Researcher: The nanobody covers a mostly helical patch on a MerR-family DNA-binding transcriptional regulator from Bacillales, where arginines and tyrosines lie beside a leucine and some short loops. Both chains are numbered sequentially, with no antibody numbering scheme.

The target is: MKIGELSRRTGASIRSLRYYEAQGLIAPLRESNGYREYSPMAEDQVRTIRFYLQLGLTTEQIAGFLNCVLSRPETFCTEVLPVYESKLADIEAQIAQLKRIRDNLVDRISSFRGESEQGEGVSTRDERSERYEF

The starting nanobody is: QVQLVESGGGLVQAGGSLRLSCAASRSISSLEFMGWYRQAPGKQRELVADIFFDGGTMYADSVKGRFTIARDNAKNTAYLQMNSLKPEDTAVYYCNAETDGGNPEELWGQGTQVTVSS

Computed backbone of the complex, before any changes:
Amino acid sequence: MKIGELSRRTGASIRSLRYYEAQGLIAPLRESNGYREYSPMAEDQVRTIRFYLQLGLTTEQIAGFLNCVLSRPETFCTEVLPVYESKLADIEAQIAQLKRIRDNLVDRISSFRGESEQGEGVSTRDERSERYEF
Amino acid sequence: QVQLVESGGGLVQAGGSLRLSCAASRSISSLEFMGWYRQAPGKQRELVADIFFDGGTMYADSVKGRFTIARDNAKNTAYLQMNSLKPEDTAVYYCNAETDGGNPEELWGQGTQVTVSS
């Protein structure tokens, strides 16, 4: 199939398909007069690449196990688990950082309420489900 | 709705440098890619450089080693650093992007003129 048909079948842009090819994740069957033709296998390759990209993996990481997961159940591909564990650890670190930022903002907002509580309650900007002692 | 605003074009002598900027009106992490096309008078528009969601980059062969694309997520901006400019780099440069998601939208900047004199 031509690159345009591959794009339509997979939802990947033509620019993304060229990027996957440059990274060695897909390859055309042949090049003739500047035209690329792809086997039906390329459709499965692109769908699989996009699945892992949506989990936040890079094309370099995907290249390390793509051929295995295309031919075997993922659980047999020993390179996948360390990549998942590393990505999960990165995500957990980001969540922890965002929680610290949120907690600091809650404390800063509470200081304004401590200064202004002496005659009035101010709740117009507050998230009522997260802050009740106020 | 995402908008692209370009800047940084102009006139420069051969061997000089320019940096193009393309600012998006929302987070560029929601874009599948950002990049530049260029079009010289009487020629077809050609891809110059792309930066993808995962930070990977691609370049046209004619600009490899001279041009560098990068992004700054805090400023929602992509940059094209153009070094060792040649008269054949003279063109209108267009920022281009595509949104991710179930209904992707292709976005184009207004274009900025780059002129390289001998």
């Amino acid at each position: 199939m031509k690159i345009g048909e591959l794009s339509r079948r997979t939802g990947a842009s033509i620019r993304s398909l060229r990027y996957y090819e440059a990274q060695g994740l897909i390859a055309p069957l042949r090049e003739s007069n500047g035209y690329r033709e792809y086997s039906p296998m390329a459709e499965d390759q692109v769908r699989t690449i996009r699945f892992y990209l949506q989990l936040g993996l890079t094309t370099e990481q995907i290249a390390g196990f793509l051929n295995c997961v295309l031919s075997r159940p993922e659980t047999f591909c020993t390179e996948v688990l360390p990549v998942y564990e590393s990505k999960l650890a990165d995500i957990e670190a980001q969540i922890a950082q965002l929680k610290r930022i949120r907690d600091n903002l809650v404390d800063r907002i509470s200081s304004f309420r401590g200064e202004s509580e002496q005659g009035e309650g101010v709740s117009t900007r507050d998230e009522r489900s997260e802050r009740y002692e106020f | 709705q995402v908008q692209l605003v370009e800047s940084g074009g102009g006139l420069v002598q051969a061997g000089g440098s320019l940096r193009l900027s393309c600012a998006a009106s929302r987070s560029i992490s929601s874009l599948e890619f950002m990049g530049w096309y260029r079009q010289a008078p009487g020629k077809q528009r050609e891809l110059v450089a792309d930066i993808f969601f995962d930070g990977g980059t691609m370049y046209a062969d004619s600009v490899k080693g001279r041009f560098t694309i990068a992004r700054d997520n805090a400023k929602n901006t992509a940059y094209l650093q153009m070094n060792s400019l040649k008269p054949e780099d003279t063109a209108v440069y267009y920022c281009n992007a595509e949104t991710d998601g179930g209904n992707p939208e292709e976005l184009w900047g207004q274009g900025t003129q780059v002129t390289v004199s001998s």

What holds them together?

Modeller: The structures and outcomes here are all computer predictions, unconfirmed by experiment. Target Arg15 is surrounded by binder Phe33, Tyr37, Asp50, Phe52 and Asn96. Binder Phe52, Asp54 and Met58 meet target Tyr19, while binder Glu32 reaches target Ser16 and Arg50.

Researcher: Is there any binding benefit from Phe53Ile?

Modeller: Yes, a large predicted benefit, making this mutant the best design so far. In CDR2, the phenylalanine only grazes target Leu53, whereas isoleucine nestles against it, perhaps because the smaller, branched side chain fits better. Binder Asp100 also gains a salt bridge to target Arg50, and binder Glu32 a hydrogen bond to target Ser13.

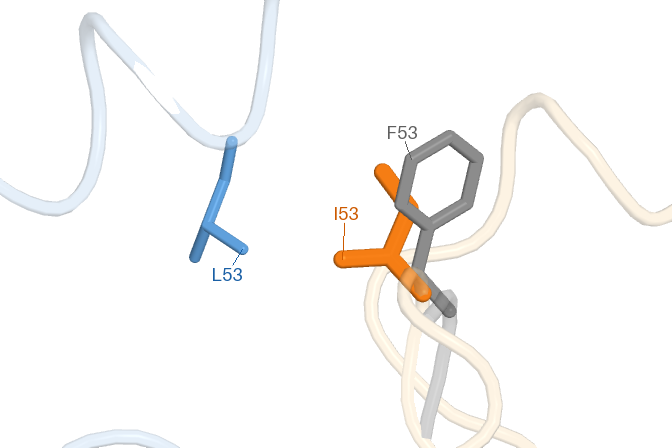
Phe53Ile beside target Leu53, with the old side chain in gray, the new one in orange and target residues in blue. Each close-up shows one of several predicted models, with close polar atoms joined by dashes; the discussion ignores those that don't recur across predictions.

Researcher: Does Asn96Asp + Asp100Leu leave binding intact?

Modeller: Yes, and the prediction improves, so both CDR3 substitutions are kept. Asp96 turns a hydrogen bond with target Arg15 into a salt bridge. Leu100 trades the salt bridge to target Arg50 for nonpolar contact with Arg50, Leu53 and Gln54. Binder Glu32 now bonds to target Tyr20 instead of Ser13, and binder Ile53 loses its contact. This mutant alone cannot divide the credit.

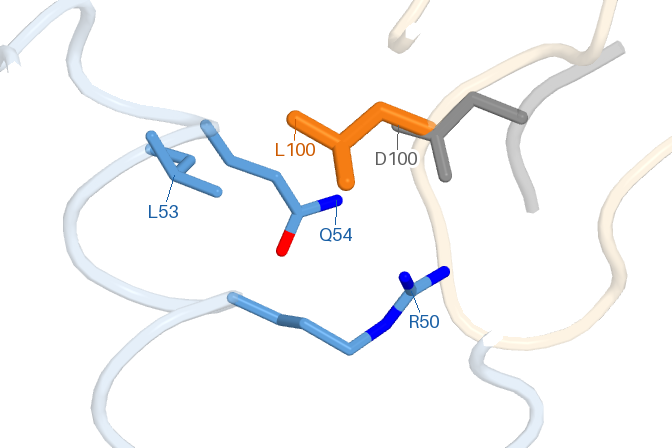
Asp100Leu with target Arg50, Leu53 and Gln54.

Researcher: If the Phe33Ser + Asp54Tyr mutant were made, would it lose grip on the target?

Modeller: Yes, its predicted grip loosens sharply. In CDR1, Ser33 offers target Arg15 a hydrogen bond in place of a broad ring. In CDR2, Tyr54 lies against target Tyr19, Leu53, Thr58 and Thr59 but lacks the aspartate's hydrogen bonds to Tyr19 and Thr59. Either loss could be responsible.

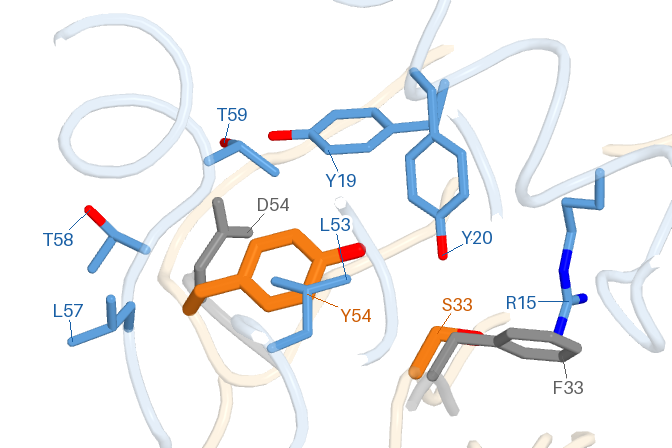
Asp54Tyr + Phe33Ser with target residues including Arg15, Tyr19, Thr58 and Thr59.

Researcher: Any benefit from Phe33Asn + Glu98Leu?

Modeller: None, it is a major predicted liability. Asn33 hardly reaches target Arg15, which the ring had covered. Leu98 in CDR3 settles against target Ser13, which the glutamate only skimmed. I suspect the lost cover over Arg15, though the substitutions are not separated.

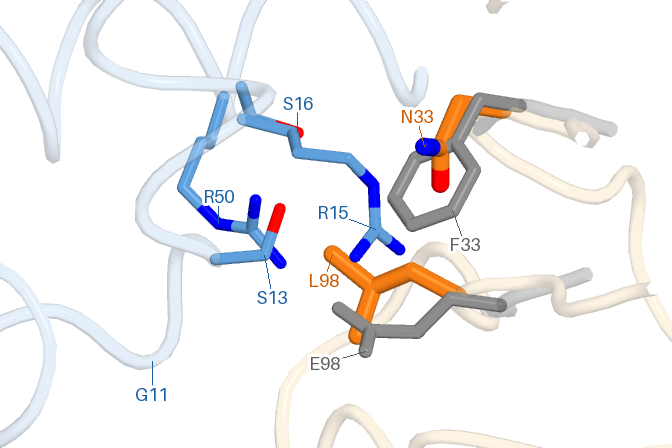
Phe33Asn + Glu98Leu with target Gly11, Ser13, Arg15, Ser16 and Arg50.

Researcher: Does binding survive Leu31Phe?

Modeller: Yes, modelled binding improves, and this becomes the best design so far. Neither side chain at this CDR1 position makes lasting contact with the target, so the contacts do not explain the gain.

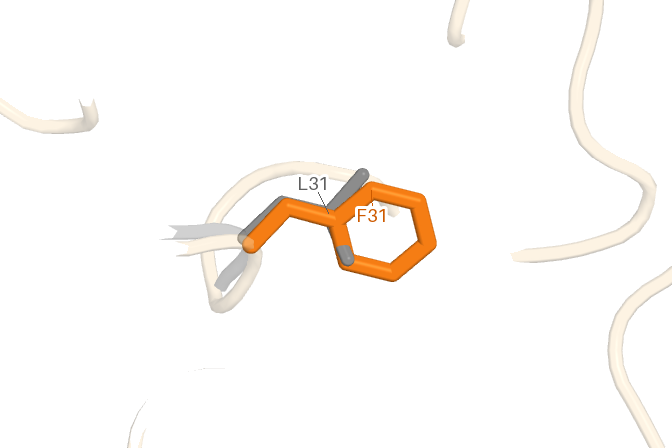
Leu31Phe, with no target residue close enough to be drawn.

Researcher: Would Asp50Ser + Gly101Ser loosen the grip?

Modeller: No, the predicted grip stays about the same, and the pair is not adopted. Ser50 in CDR2 replaces the salt bridge to target Arg15 with a hydrogen bond. Ser101 in CDR3 keeps the backbone hydrogen bond that glycine makes to target Arg50.

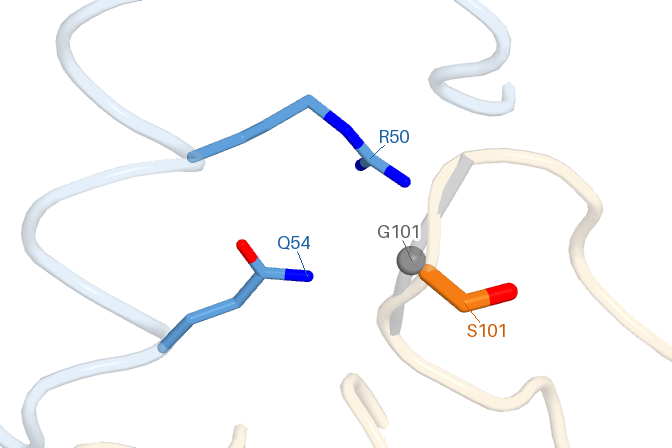
Gly101Ser with target Arg50 and Gln54.

Researcher: Does Phe33Ala bring any benefit?

Modeller: None, it is a predicted liability. Alanine still touches target Arg15, and binder Glu98 gains a salt bridge there, but framework Leu47 loses its contact with that arginine. A methyl group probably covers too little of such a long side chain.

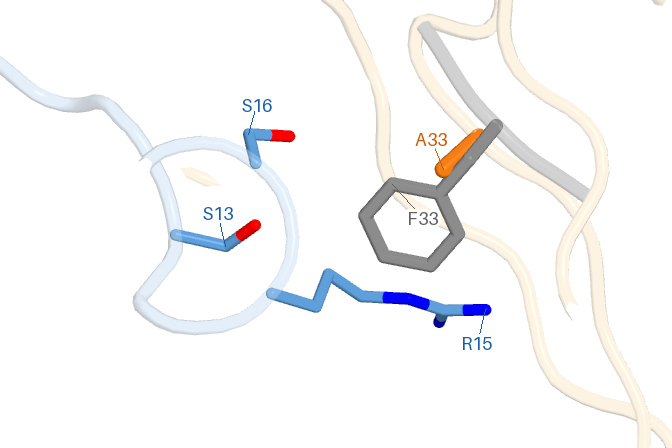
Phe33Ala with target Ser13, Arg15 and Ser16.

Researcher: Does Phe52Tyr + Gly101Arg leave binding intact?

Modeller: No, it impairs computed binding. Tyr52 in CDR2 stays against target Tyr19 but exchanges close contact with Arg15 for a hydrogen bond to its backbone. Arg101 loses the backbone bond to target Arg50 and only brushes Gln54. Positive charge may be unwelcome near Arg50, but either substitution could be the cause.

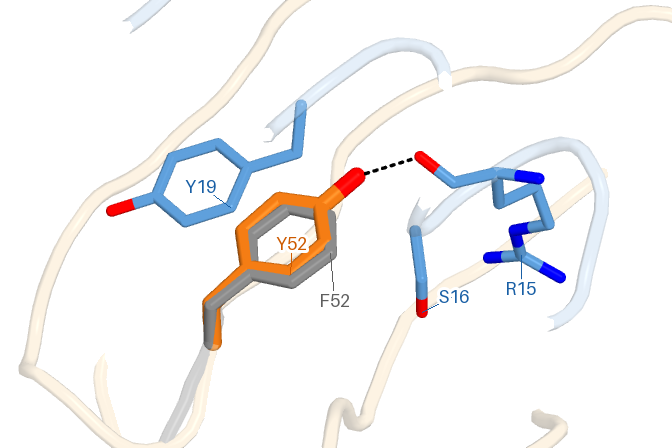
Phe52Tyr with target Arg15, Ser16 and Tyr19.

Researcher: Would a mutant with just Asp50Ser lose its hold?

Modeller: No, its expected hold is about the same, and Asp50 stays. The salt bridge to target Arg15 again becomes a hydrogen bond, which may suffice while binder Asp96 supplies a countercharge.

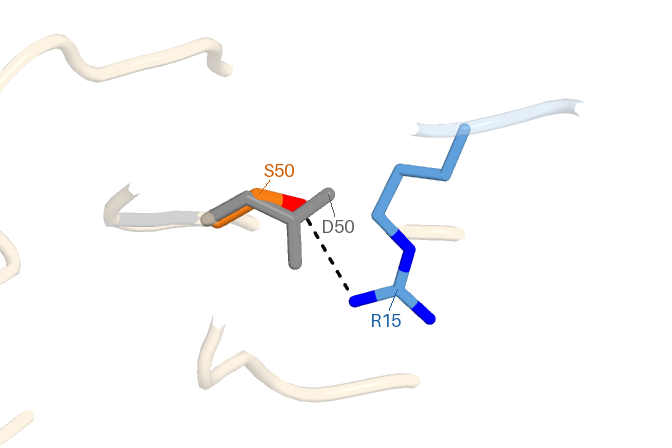
Asp50Ser with target Arg15.

Researcher: Is anything gained from Gly101Ser alone?

Modeller: No predicted benefit and no harm, so glycine stays. The bond to target Arg50 comes from the binder's backbone, and a small side chain evidently leaves it undisturbed.

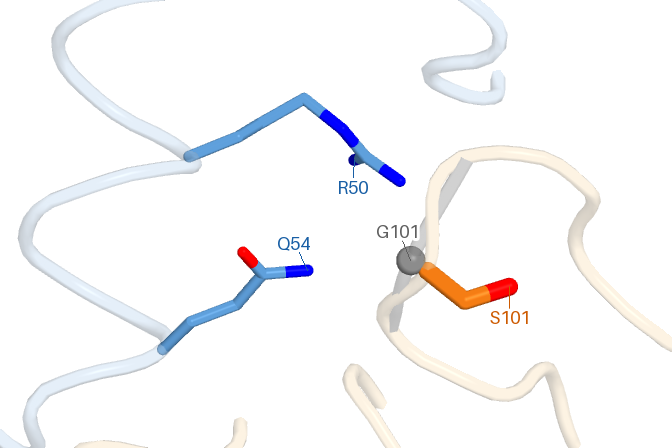
Gly101Ser beside target Arg50 and Gln54.

Researcher: Is binding preserved with Phe33Leu?

Modeller: Yes, it is essentially untouched in the prediction, and Phe33 is retained. Leucine rests against target Arg15 as the ring does, while binder Glu98 gains bonds to target Ser13 and Arg15. Set beside alanine, this suggests that nonpolar bulk matters more than aromaticity.

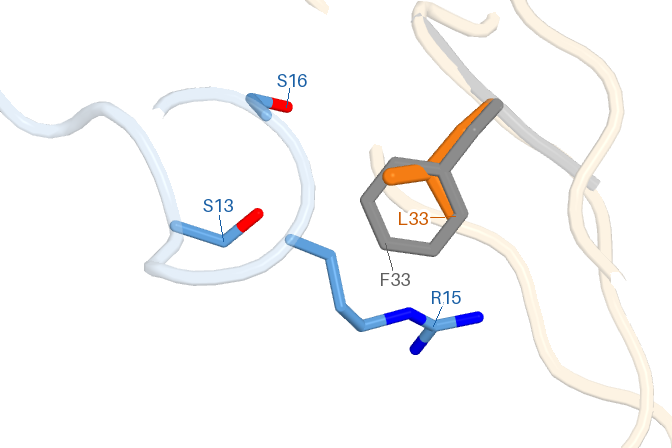
Phe33Leu with target Ser13, Arg15 and Ser16.

Researcher: Would Leu100Pro cost the nanobody its grip?

Modeller: No, the modelled grip is about level, so Leu100 remains. Proline gives up leucine's contacts with target Arg50 and Leu53 and just skims Gln54. Binder Gly101 loses its bond to Arg50, and binder Glu32 its bonds to Ser16 and Arg50. New hydrogen bonds from binder Glu32 and the Ser30 backbone to target Gln54 may compensate, so leucine's contacts look replaceable.

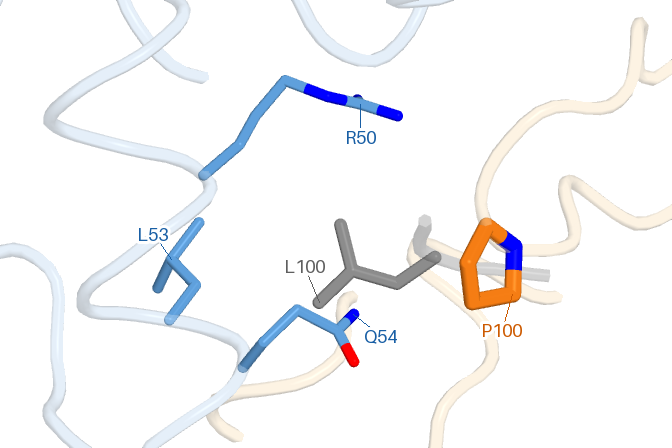
Leu100Pro with target Arg50, Leu53 and Gln54.

Researcher: Any binding benefit from Glu32His?

Modeller: None, it carries a heavy predicted penalty. This CDR1 glutamate hydrogen-bonds to target Ser16 and Tyr20 and forms a salt bridge with Arg50. Histidine does none of that and scarcely meets target Leu53. Shorter and without negative charge, it probably cannot serve this polar cluster.

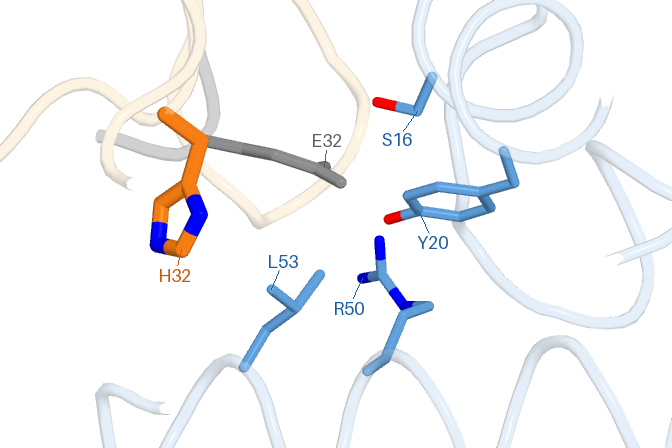
Glu32His with target Ser16, Tyr20, Arg50 and Leu53.

Researcher: Does Ser29Leu + Ser30Ile leave binding intact?

Modeller: Yes, predicted binding is essentially unchanged, and the serines stay. Neither CDR1 position holds a contact with the target before or after, so the added nonpolar surface seems to have no partner.

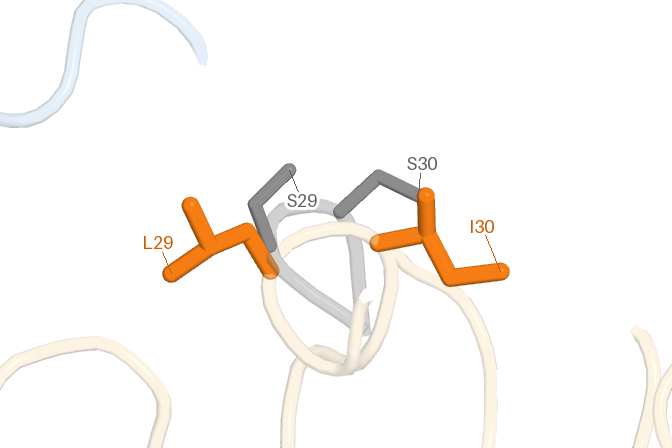
Ser29Leu + Ser30Ile, with no target residue near enough to be drawn.

Researcher: If Glu32Leu + Asp54Thr were made, would it lose grip?

Modeller: Yes, the predicted grip is far weaker. The substitutions remove the carboxylates that bond to target Ser16, Tyr20 and Arg50 on one side and Tyr19 and Thr59 on the other. The mutant has no reliable modelled placement on the target, so I cannot describe new contacts or apportion the loss.

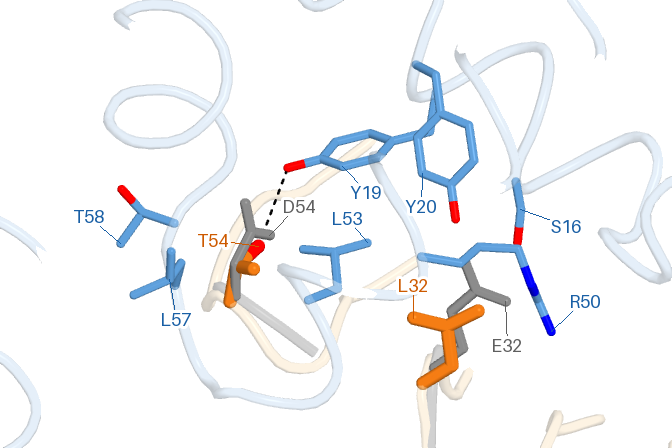
Asp54Thr + Glu32Leu with target residues including Ser16, Tyr19, Tyr20 and Arg50.

Researcher: Is there a benefit from Asp50Val + Gly56His?

Modeller: None, the predicted loss is large. Val50 touches target Arg15 without the salt bridge, and His56 in CDR2 leans on target Tyr19, which glycine hardly reaches. Binder Glu32 also loses its bonds to target Ser16 and Arg50. Since serine is tolerated at 50, lost charge alone is an unlikely explanation. Lost polarity there or crowding at 56 could contribute.

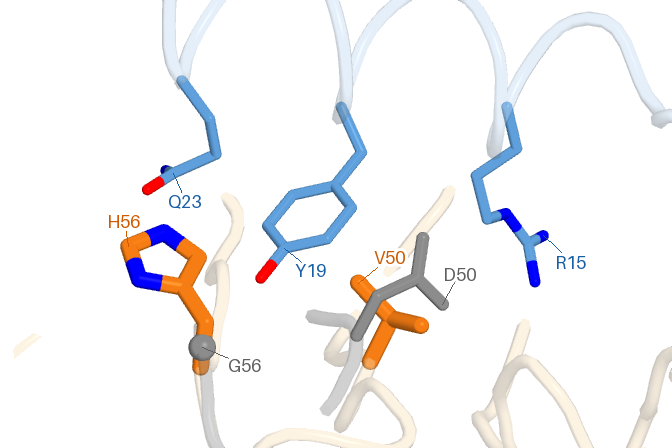
Gly56His + Asp50Val with target Arg15, Tyr19 and Gln23.

Researcher: Does binding hold up with Asp96Asn?

Modeller: Yes, the prediction is essentially unchanged, and Asp96 is kept. The salt bridge to target Arg15 reverts to a hydrogen bond. This suggests that the earlier paired gain owes more to replacing binder Asp100, although the background now includes Phe31.

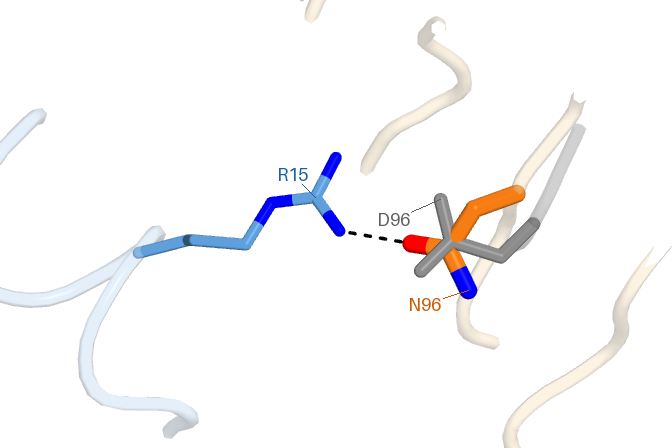
Asp96Asn with target Arg15.

Researcher: Would Gly35Pro loosen the hold?

Modeller: Yes, the computed hold loosens greatly. Both residues at this CDR1 position only graze target Arg15, but with proline the nanobody shifts. Binder Leu47 and Phe52 lose contact with Arg15, and binder Asp54 no longer rests against target Tyr19. Proline may distort the backbone supporting this face.

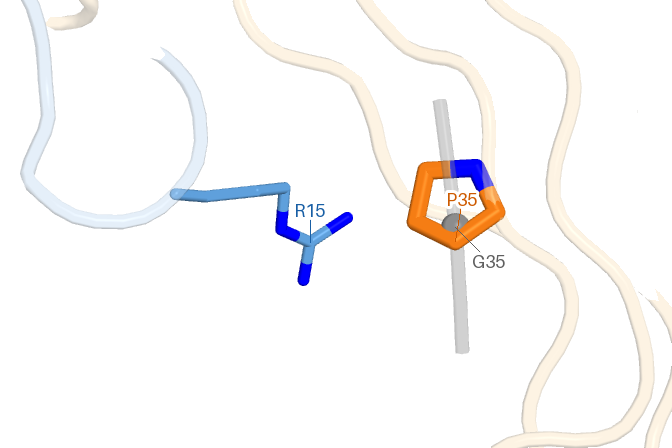
Gly35Pro with target Arg15.

Researcher: Which design comes out best overall?

Modeller: The one carrying Leu31Phe + Phe53Ile + Asn96Asp + Asp100Leu. It is predicted to bind far better than the start, with a confidently modelled interface.

Its sequence is: QVQLVESGGGLVQAGGSLRLSCAASRSISSFEFMGWYRQAPGKQRELVADIFIDGGTMYADSVKGRFTIARDNAKNTAYLQMNSLKPEDTAVYYCDAETLGGNPEELWGQGTQVTVSS

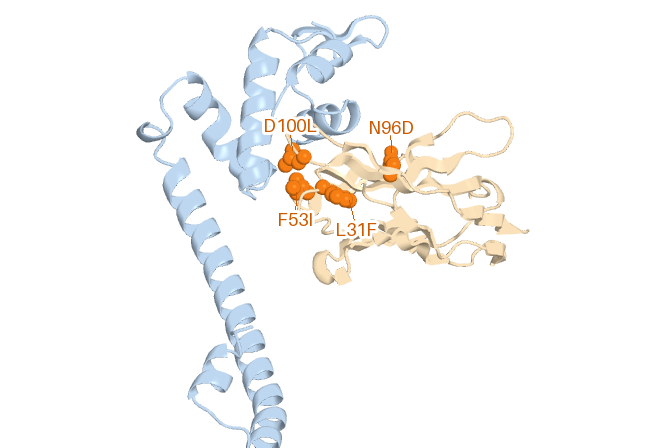
The whole final complex, with the target in pale blue, the binder in pale orange and side chains that differ from the start as orange spheres.

Researcher: What does this target want from a binder?

Modeller: The predictions favor enclosing target Arg15 with nonpolar side chains and polar partners. That means phenylalanine or leucine at binder 33, alongside Tyr37, Leu47 and Phe52, with aspartates at 50 and 96. Either aspartate can be swapped singly, for serine at 50 or asparagine at 96.

They also favor binder Glu32 facing target Ser16, Tyr20 and Arg50. Binder Asp54, bonding to target Tyr19 and Thr59, looks worth keeping, though it is never changed alone. Leucine or proline serves at binder 100, and glycine or serine at 101. Binder Ile53 and Phe31 help in the predictions without lasting target contacts in the final design.

The substitutions to avoid are alanine at 33, histidine at 32 and proline at 35. Small polar residues at 33, leucine at 32 or 98, valine at 50, tyrosine at 52, tyrosine or threonine at 54, histidine at 56 and arginine at 101 are suspect too, but the predictions disfavor them only in pairs.